# Nanobody variants against the C-terminal domain of a TrmB regulator

The target was a transcription regulator TrmB C-terminal domain-containing protein from unclassified Theionarchaea.

Target sequence: MHPAALRVLQNTYKLLITLEHMADIIVNRKSFKLLPRMTRDFIRRASKEIDIITRSFTWVDDETLEALYVLINKGIKIRIVGKYGDESKEVIKNLLKLGAIVKLHEFAGEARFMIIDEKEVVFAIREPLTPTERHYVGILIKDESAAKVVKQYIFDAIFKEAEEAEYVVS

Starting nanobody, numbered sequentially rather than by an antibody scheme: QVQLQESGGGLVQPGGSLRLSCAASGSTFSESAVGWYRQVPGKERELVATILTDGSTFFADSARGRFTISRGNAKNTVYLQMNNLKPEDTAVYYCWSLYIRRDITDTWGQGTQVTVSS

Folding the sequences together gives this model.
Amino acid sequence: MHPAALRVLQNTYKLLITLEHMADIIVNRKSFKLLPRMTRDFIRRASKEIDIITRSFTWVDDETLEALYVLINKGIKIRIVGKYGDESKEVIKNLLKLGAIVKLHEFAGEARFMIIDEKEVVFAIREPLTPTERHYVGILIKDESAAKVVKQYIFDAIFKEAEEAEYVVS
Amino acid sequence: QVQLQESGGGLVQPGGSLRLSCAASGSTFSESAVGWYRQVPGKERELVATILTDGSTFFADSARGRFTISRGNAKNTVYLQMNNLKPEDTAVYYCWSLYIRRDITDTWGQGTQVTVSS
Repeated sequence: MHPAALRVLQNTYKLLITLEHMADIIVNRKSFKLLPRMTRDFIRRASKEIDIITRSFTWVDDETLEALYVLINKGIKIRIVGKYGDESKEVIKNLLKLGAIVKLHEFAGEARFMIIDEKEVVFAIREPLTPTERHYVGILIKDESAAKVVKQYIFDAIFKEAEEAEYVVS
Repeated sequence: QVQLQESGGGLVQPGGSLRLSCAASGSTFSESAVGWYRQVPGKERELVATILTDGSTFFADSARGRFTISRGNAKNTVYLQMNNLKPEDTAVYYCWSLYIRRDITDTWGQGTQVTVSS
């Protein structure tokens, strides 16, 4: 068997096992109303890295920037992909100044999640019931296999194609 | 933003305690993260402890359980209580302040020497 074909089969098998495991997690998962301060609580759990896909950057308030600053100075790698909007320009500039890696993608925000240390994933799901109100339901998955699959097949794929935010906000 | 002045450093025997104080001048102290870094000659500064505007704290692994950080916003002061001191805690300790509002601005004190030796 060709080595490339073996890698495809192995990756497909890992994905299928992970999807089956995620189905079990979805049935027994913990969902909750996602409040802004809970995002700060999740990022504090990191010991190595945080990977974020978001739609907008307006959830990054000053207290979140403080926490990210400290985490980056502790050596934690922070990568964020989001969709550009003029309302986010100053926040993006601040994130870059902190030393976060920030990229932009037109289809960021179709999935919104945070991967912590390749061990946990927090998904954020917007409730569409009221157009003028933004409520988010959080889904926490504490599973290393699921986190690695989400990172490899979703985050890394988007991050590779995303545009450096520095070129857009400069 | 602010000017920072440390005090409380000195020579102490292993197992001893020291309390560092940092007085800040300026109106943005209560809106700033504040804390302490330390530096051994020839090495980079490293985080010891910080307390954020929301009251949450971060500690270096080497400081956890032995050091306590607190802030008095009314007095514009941050304190580091260091207990069970070890020779590897010997360093220059710098007070640090971070103001994030419009610009990301950090401010450093002049440093105070802590020496742990028998």

All structures were computed, so every effect on binding described here is a prediction, not a measurement.

## CDR1 and the contacts around target Tyr69

The first variant combined S32G and D106E and was about as good a predicted binder as the starting design, which remained the parent. In CDR1, residue 32 only grazed target Glu66, whether serine or glycine. In CDR3, Glu106 kept the hydrogen bond that Asp106 had made to target Tyr69, and its longer side chain also lay against that residue, with no net gain for the pair.

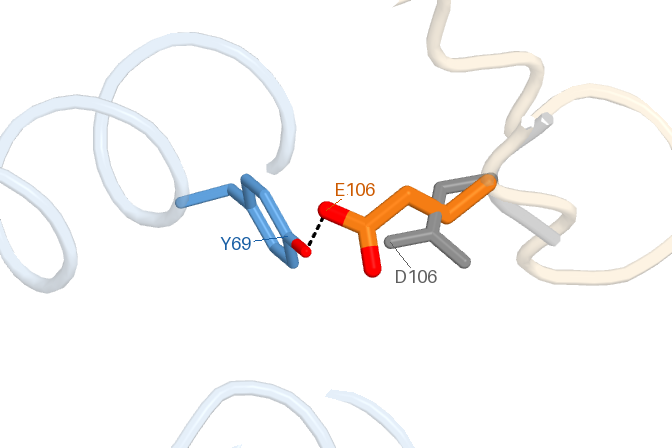
D106E beside target Tyr69, with the old side chain in gray, the new one in orange and the target in blue. Here and below, any dashes link polar atoms that lie close in one sampled model; the text goes by what most predictions agree on, which may be fewer bonds.

A33N, W96F and R101L together gave a much poorer predicted binder. In the parent, Ala33 of CDR1 sat against target Glu66, while in CDR3 Trp96 met target Tyr69 and Arg101 brushed target Asp62. The variant could not be placed reliably on the target. Crowding at position 33 or the smaller ring at 96 may have contributed, but the mutations could not be separated.

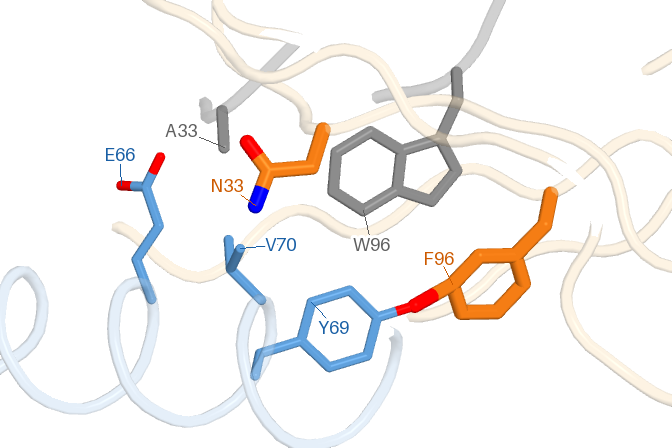
A33N and W96F with target Glu66, Tyr69 and Val70.

Pairing L52S with D106K was expected to hurt badly. Leu52 of CDR2 had covered target Glu66 and Ala67, and Asp106 had hydrogen-bonded to target Tyr69. Serine offers little nonpolar surface, and lysine reverses the charge and cannot accept a hydrogen bond. Either could explain why no dependable complex emerged.

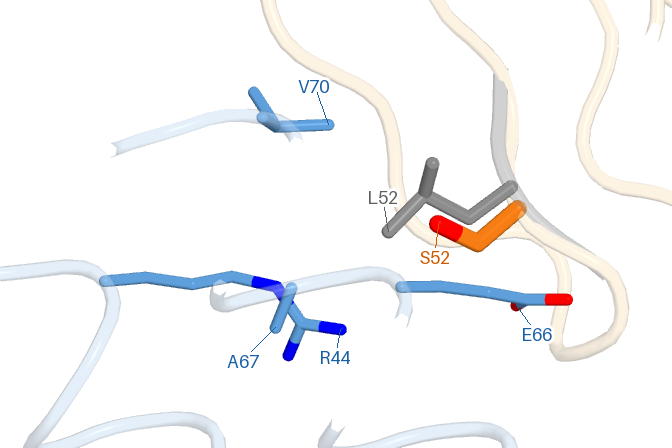
L52S near target Arg44, Glu66, Ala67 and Val70.

I100M, made alone in CDR3, produced a far poorer predicted binder. Ile100 had rested against target Asp62, Leu65 and Glu66. Methionine is also hydrophobic, though longer and more flexible, yet the binding mode became uncertain. The parent's contacts did not explain so large an effect.

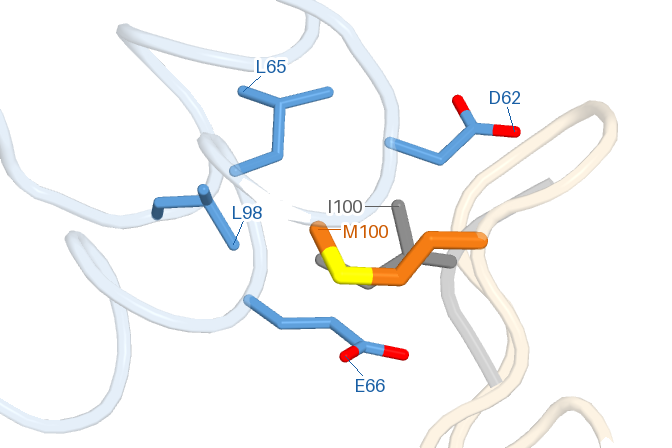
I100M among target Asp62, Leu65, Glu66 and Leu98.

## CDR2 and the target surface around Arg44 and Val70

The next variant, L52Y with D54T, was also expected to hurt severely. Asp54 of CDR2 had formed salt bridges with target Arg40 and Arg44, although it lay near the like-charged target Glu63. Threonine removed that charge, while tyrosine put a bulky ring where leucine had met target Glu66 and Ala67. Both were plausible liabilities, but the model was too uncertain to distinguish them.

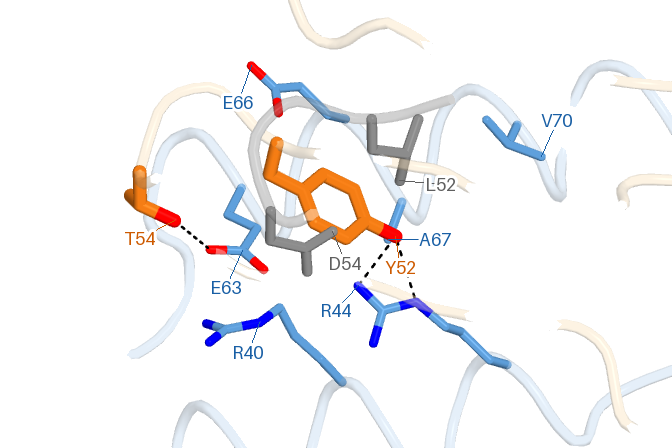
L52Y and D54T with target Arg40, Arg44, Glu63, Glu66, Ala67 and Val70.

With E31Y and L52G, the nanobody was a much poorer predicted binder. Glu31 of CDR1 had been peripheral, just reaching target Glu66, whereas glycine at 52 removed a side chain seated on the target helix. That loss seemed the likelier cause, though it was not isolated and no reliable arrangement was found.

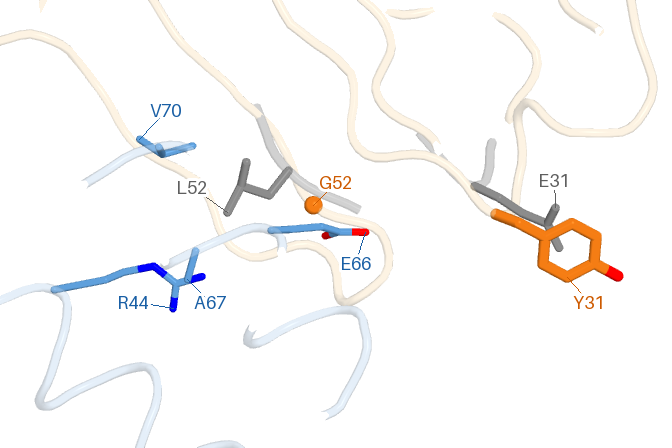
L52G and E31Y near target Arg44, Glu66, Ala67 and Val70.

T50F, F58Y and I104S were jointly expected to hurt a great deal. In CDR2, Thr50 had touched target Val70, and Phe58 had spanned target Arg44, Val70 and Leu71. In CDR3, Ile104 had nestled among target Tyr69, Asn94, Lys97 and Leu98. Adding bulk around target Val70 while removing a hydrophobic CDR3 contact may have disturbed both regions, but the variant's placement was unresolved.

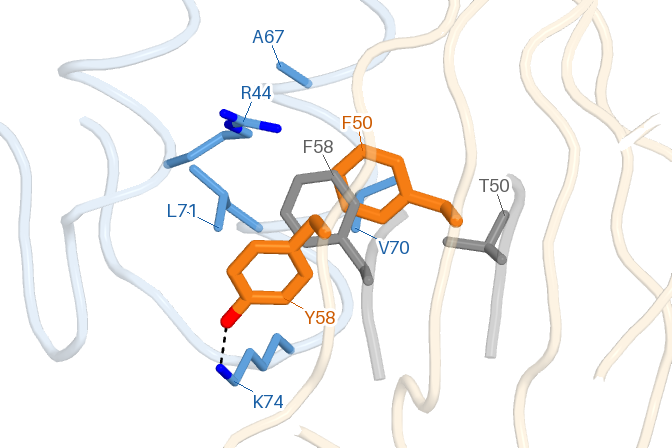
F58Y and T50F with target Arg44, Ala67, Val70, Leu71 and Lys74.

Combining L52M and F59Y, both in CDR2, gave a far poorer predicted binder. These were chemically mild changes, and Phe59 had made only glancing contact with target Lys74, yet no trustworthy complex resulted. Leucine's branched shape may have mattered against target Glu66 and Ala67, although the accompanying mutation left this open.

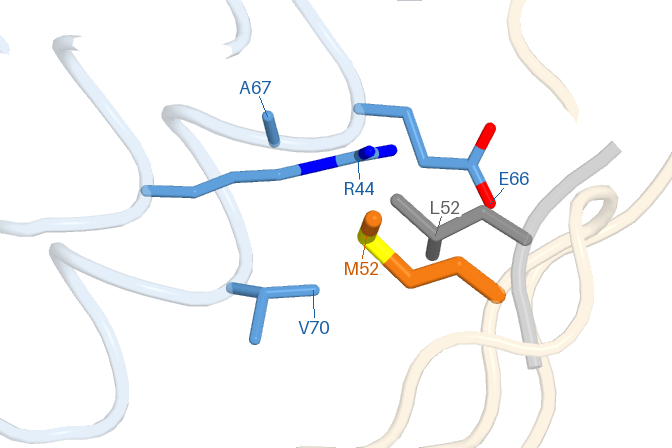
L52M beside target Arg44, Glu66, Ala67 and Val70.

The single mutation T50V made a better predicted binder, which became the parent. Valine has nearly the shape of threonine, with a methyl in place of the hydroxyl, and it kept the contact with target Val70. A wholly nonpolar side chain probably suited that hydrophobic partner better. Elsewhere, the backbone of binder Phe59 gained a hydrogen bond to target Lys74, while binder Asp103 lost its salt bridge with target Lys97.

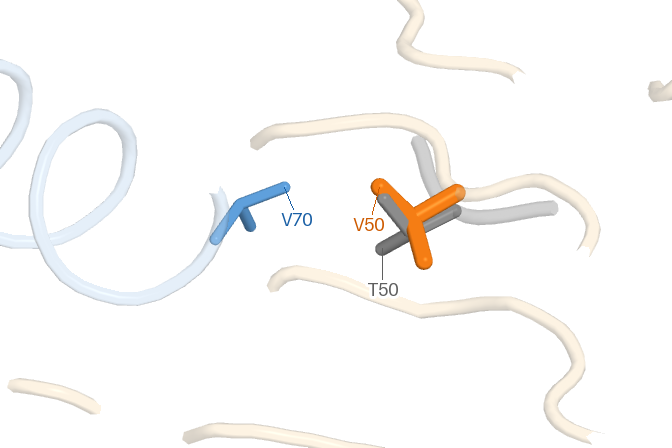
T50V against target Val70.

## CDR2 and CDR3 along the helix bearing target Glu66

S32N with I104L was expected to hurt relative to the T50V parent. Asn32 stayed as marginal to target Glu66 as serine had been. Leu104 still met target Asn94 and Leu98, but it reached target Lys97 and no longer touched Tyr69. The altered branching may have traded away the more useful contact, though S32N could have contributed.

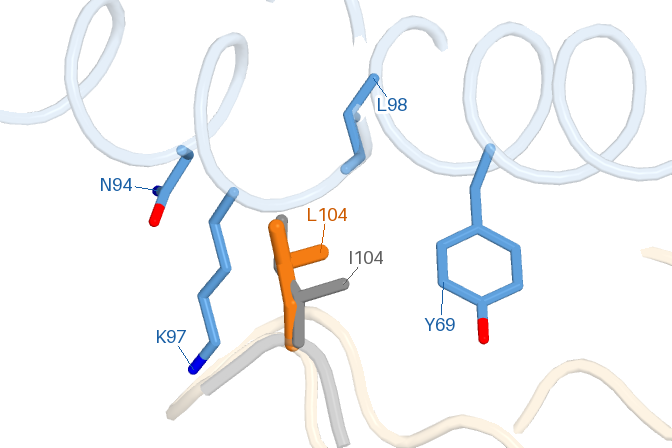
I104L among target Tyr69, Asn94, Lys97 and Leu98.

A variant carrying A33L, D54N and F58W was a much poorer predicted binder. Leu33 still touched target Glu66. Asn54 gave up the salt bridge to target Arg40 and hydrogen-bonded to target Glu63 instead. Trp58 kept target Val70 but exchanged Arg44 and Leu71 for Lys74.

Binder Leu47, Val50 and Leu52 also lost their respective contacts with target Lys74, Val70 and Ala67, suggesting that the larger side chains had displaced the binding face. New hydrogen bonds from framework Tyr37 to target Tyr69 and Asn73 did not compensate.

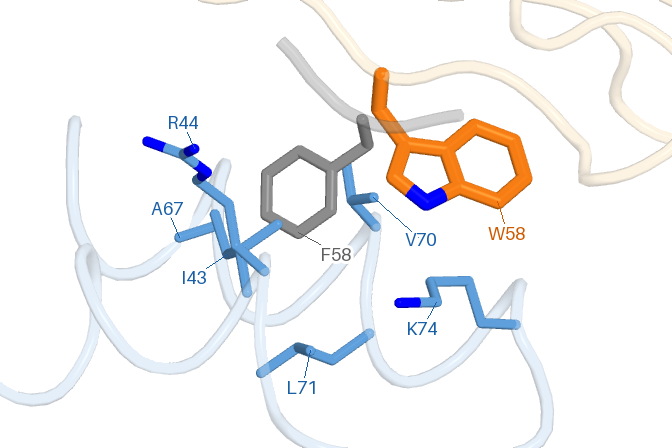
F58W with target Ile43, Arg44, Ala67, Val70, Leu71 and Lys74.

V50L and L98A together were expected to hurt sharply. Val50 had fitted against target Val70, and the binder's Leu98, in CDR3, against target Tyr69. Leucine may have overfilled the first site and alanine left a gap at the second, but there was no credible model in which to check this.

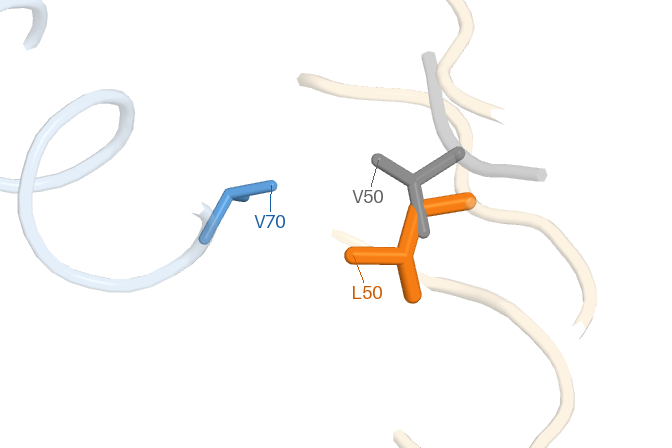
V50L facing target Val70.

I100M, now made alone on the T50V parent, gave a poorer predicted binder. Met100 retained the contacts with target Asp62, Leu65 and Glu66 and extended to target Tyr69 and Leu98. Binder Ile104, however, lost touch with target Tyr69. Methionine may have intruded on its neighbor, so a wider reach did not mean a better fit.

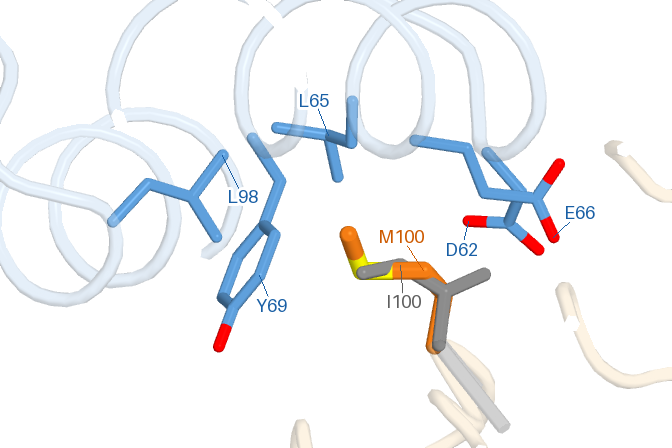
I100M with target Asp62, Leu65, Glu66, Tyr69 and Leu98.

L52H, I100N and R101Y yielded a far poorer predicted binder. Two hydrophobic side chains flanking target Glu66, binder Leu52 and Ile100, became polar, while Arg101 had only skimmed target Asp62. Loss of nonpolar contact was a reasonable explanation, although the complex could not be modeled with any certainty.

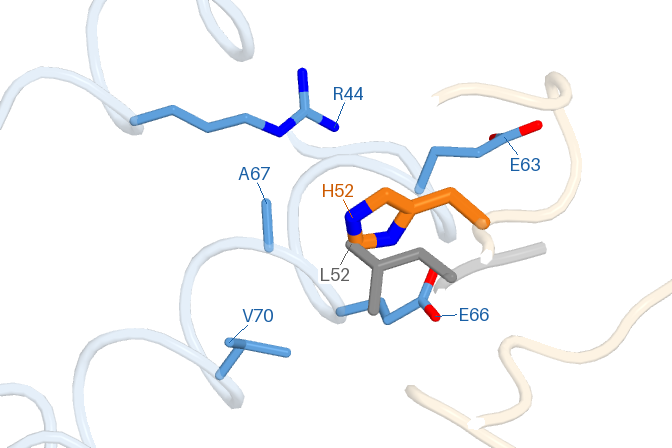
L52H near target Arg44, Glu63, Glu66, Ala67 and Val70.

D54N with F58Y was expected to hurt. Asn54 lay against target Glu63 and lacked the salt bridge to target Arg40. Tyr58 gained a hydrogen bond to target Arg44 and kept Val70, but lost Leu71. Binder Ser56 also lost its hydrogen bond to target Arg44, and binder Ile104 its contact with target Tyr69. The new polar interaction apparently did not repay these losses.

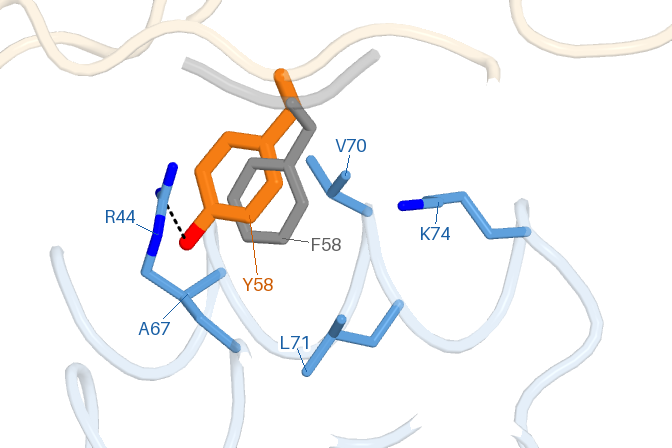
F58Y beside target Arg44, Ala67, Val70, Leu71 and Lys74.

Together, F58V and I100M made a better predicted binder and were carried forward. Val58 kept target Arg44 and Val70 but no longer reached Leu71, and Met100 met the same target residues as Ile100. Binder Leu52 now also touched target Val70, and framework Tyr37 lay against target Asn73 and hydrogen-bonded to it.

Because I100M alone had been unfavorable on the same parent, F58V made the difference, at least alongside methionine. The smaller side chain may have let the nanobody settle closer to the helix.

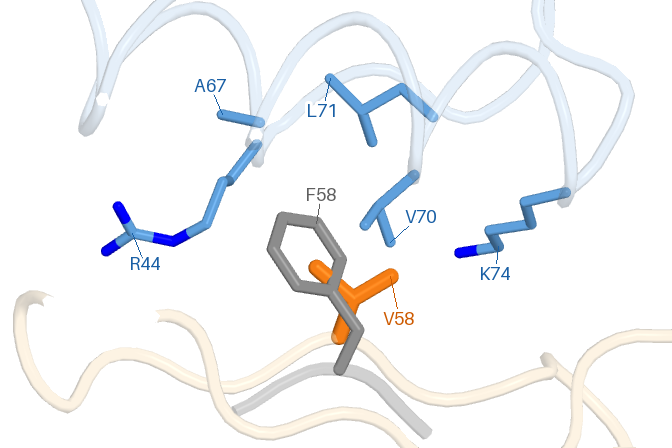
F58V with target Arg44, Ala67, Val70, Leu71 and Lys74.

Adding S56G, L98V and D106E was expected to help, and this variant replaced the parent. Gly56 in CDR2 gave up serine's hydrogen bond to target Arg44 and scarcely reached it. Val98 kept target Tyr69 but released Glu66, and Glu106 preserved both the hydrogen bond and the close contact with target Tyr69.

Elsewhere, binder Asp54 lay against target Arg40, Val58 reached target Leu71, and framework Asp61 hydrogen-bonded to target Ser47. Binder Met100 lost target Leu65, and Tyr37 lost its close packing against target Asn73. Trimming side chains may again have improved the seating, but no single mutation could be credited.

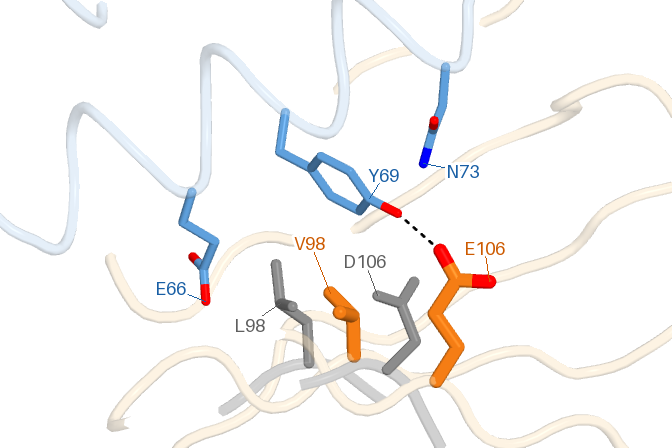
D106E and L98V with target Glu66, Tyr69 and Asn73.

## The resulting design

The best design carried T50V, S56G, F58V, L98V, I100M and D106E. It was a much better predicted binder than the starting nanobody, with a confidently modeled interface.

Its sequence: QVQLQESGGGLVQPGGSLRLSCAASGSTFSESAVGWYRQVPGKERELVAVILTDGGTVFADSARGRFTISRGNAKNTVYLQMNNLKPEDTAVYYCWSVYMRRDITETWGQGTQVTVSS

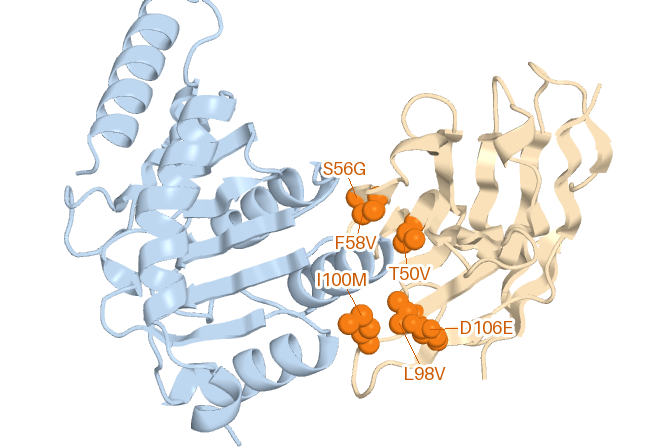
The whole complex, with the target in pale blue, the nanobody in pale orange and the mutated side chains as orange spheres.

## What this target wants from a binder

The predictions favored a close, largely nonpolar fit along the target helix bearing Glu66, Tyr69 and Val70. Around target Val70, they favored compact valines at binder positions 50 and 58, with leucine at 52. Every variant that replaced Leu52 fared much worse, though each carried other mutations. Target Tyr69 was met by the hydrophobic binder residues Val98, Met100 and Ile104, and by an acidic hydrogen-bonding partner at 106. Methionine at 100 appeared in an improved design only alongside Val58, so it was not a general preference.

Polar contacts framed this patch. Binder Ala33 and Thr53 hydrogen-bonded to target Glu66, Tyr37 to target Asn73, and the backbones of Thr57 and Phe59 to target Arg44 and Lys74, respectively. The binder's Asp54, Asp61 and Asp103 paired with target Arg40, Lys74 and Lys97.

On evidence mostly from combined mutations, the predictions favored keeping the charge at binder position 54 and avoiding extra bulk at 33, 50 and 58, polar replacements at 52, 100 and 104, and changes that pulled Ile104 away from target Tyr69.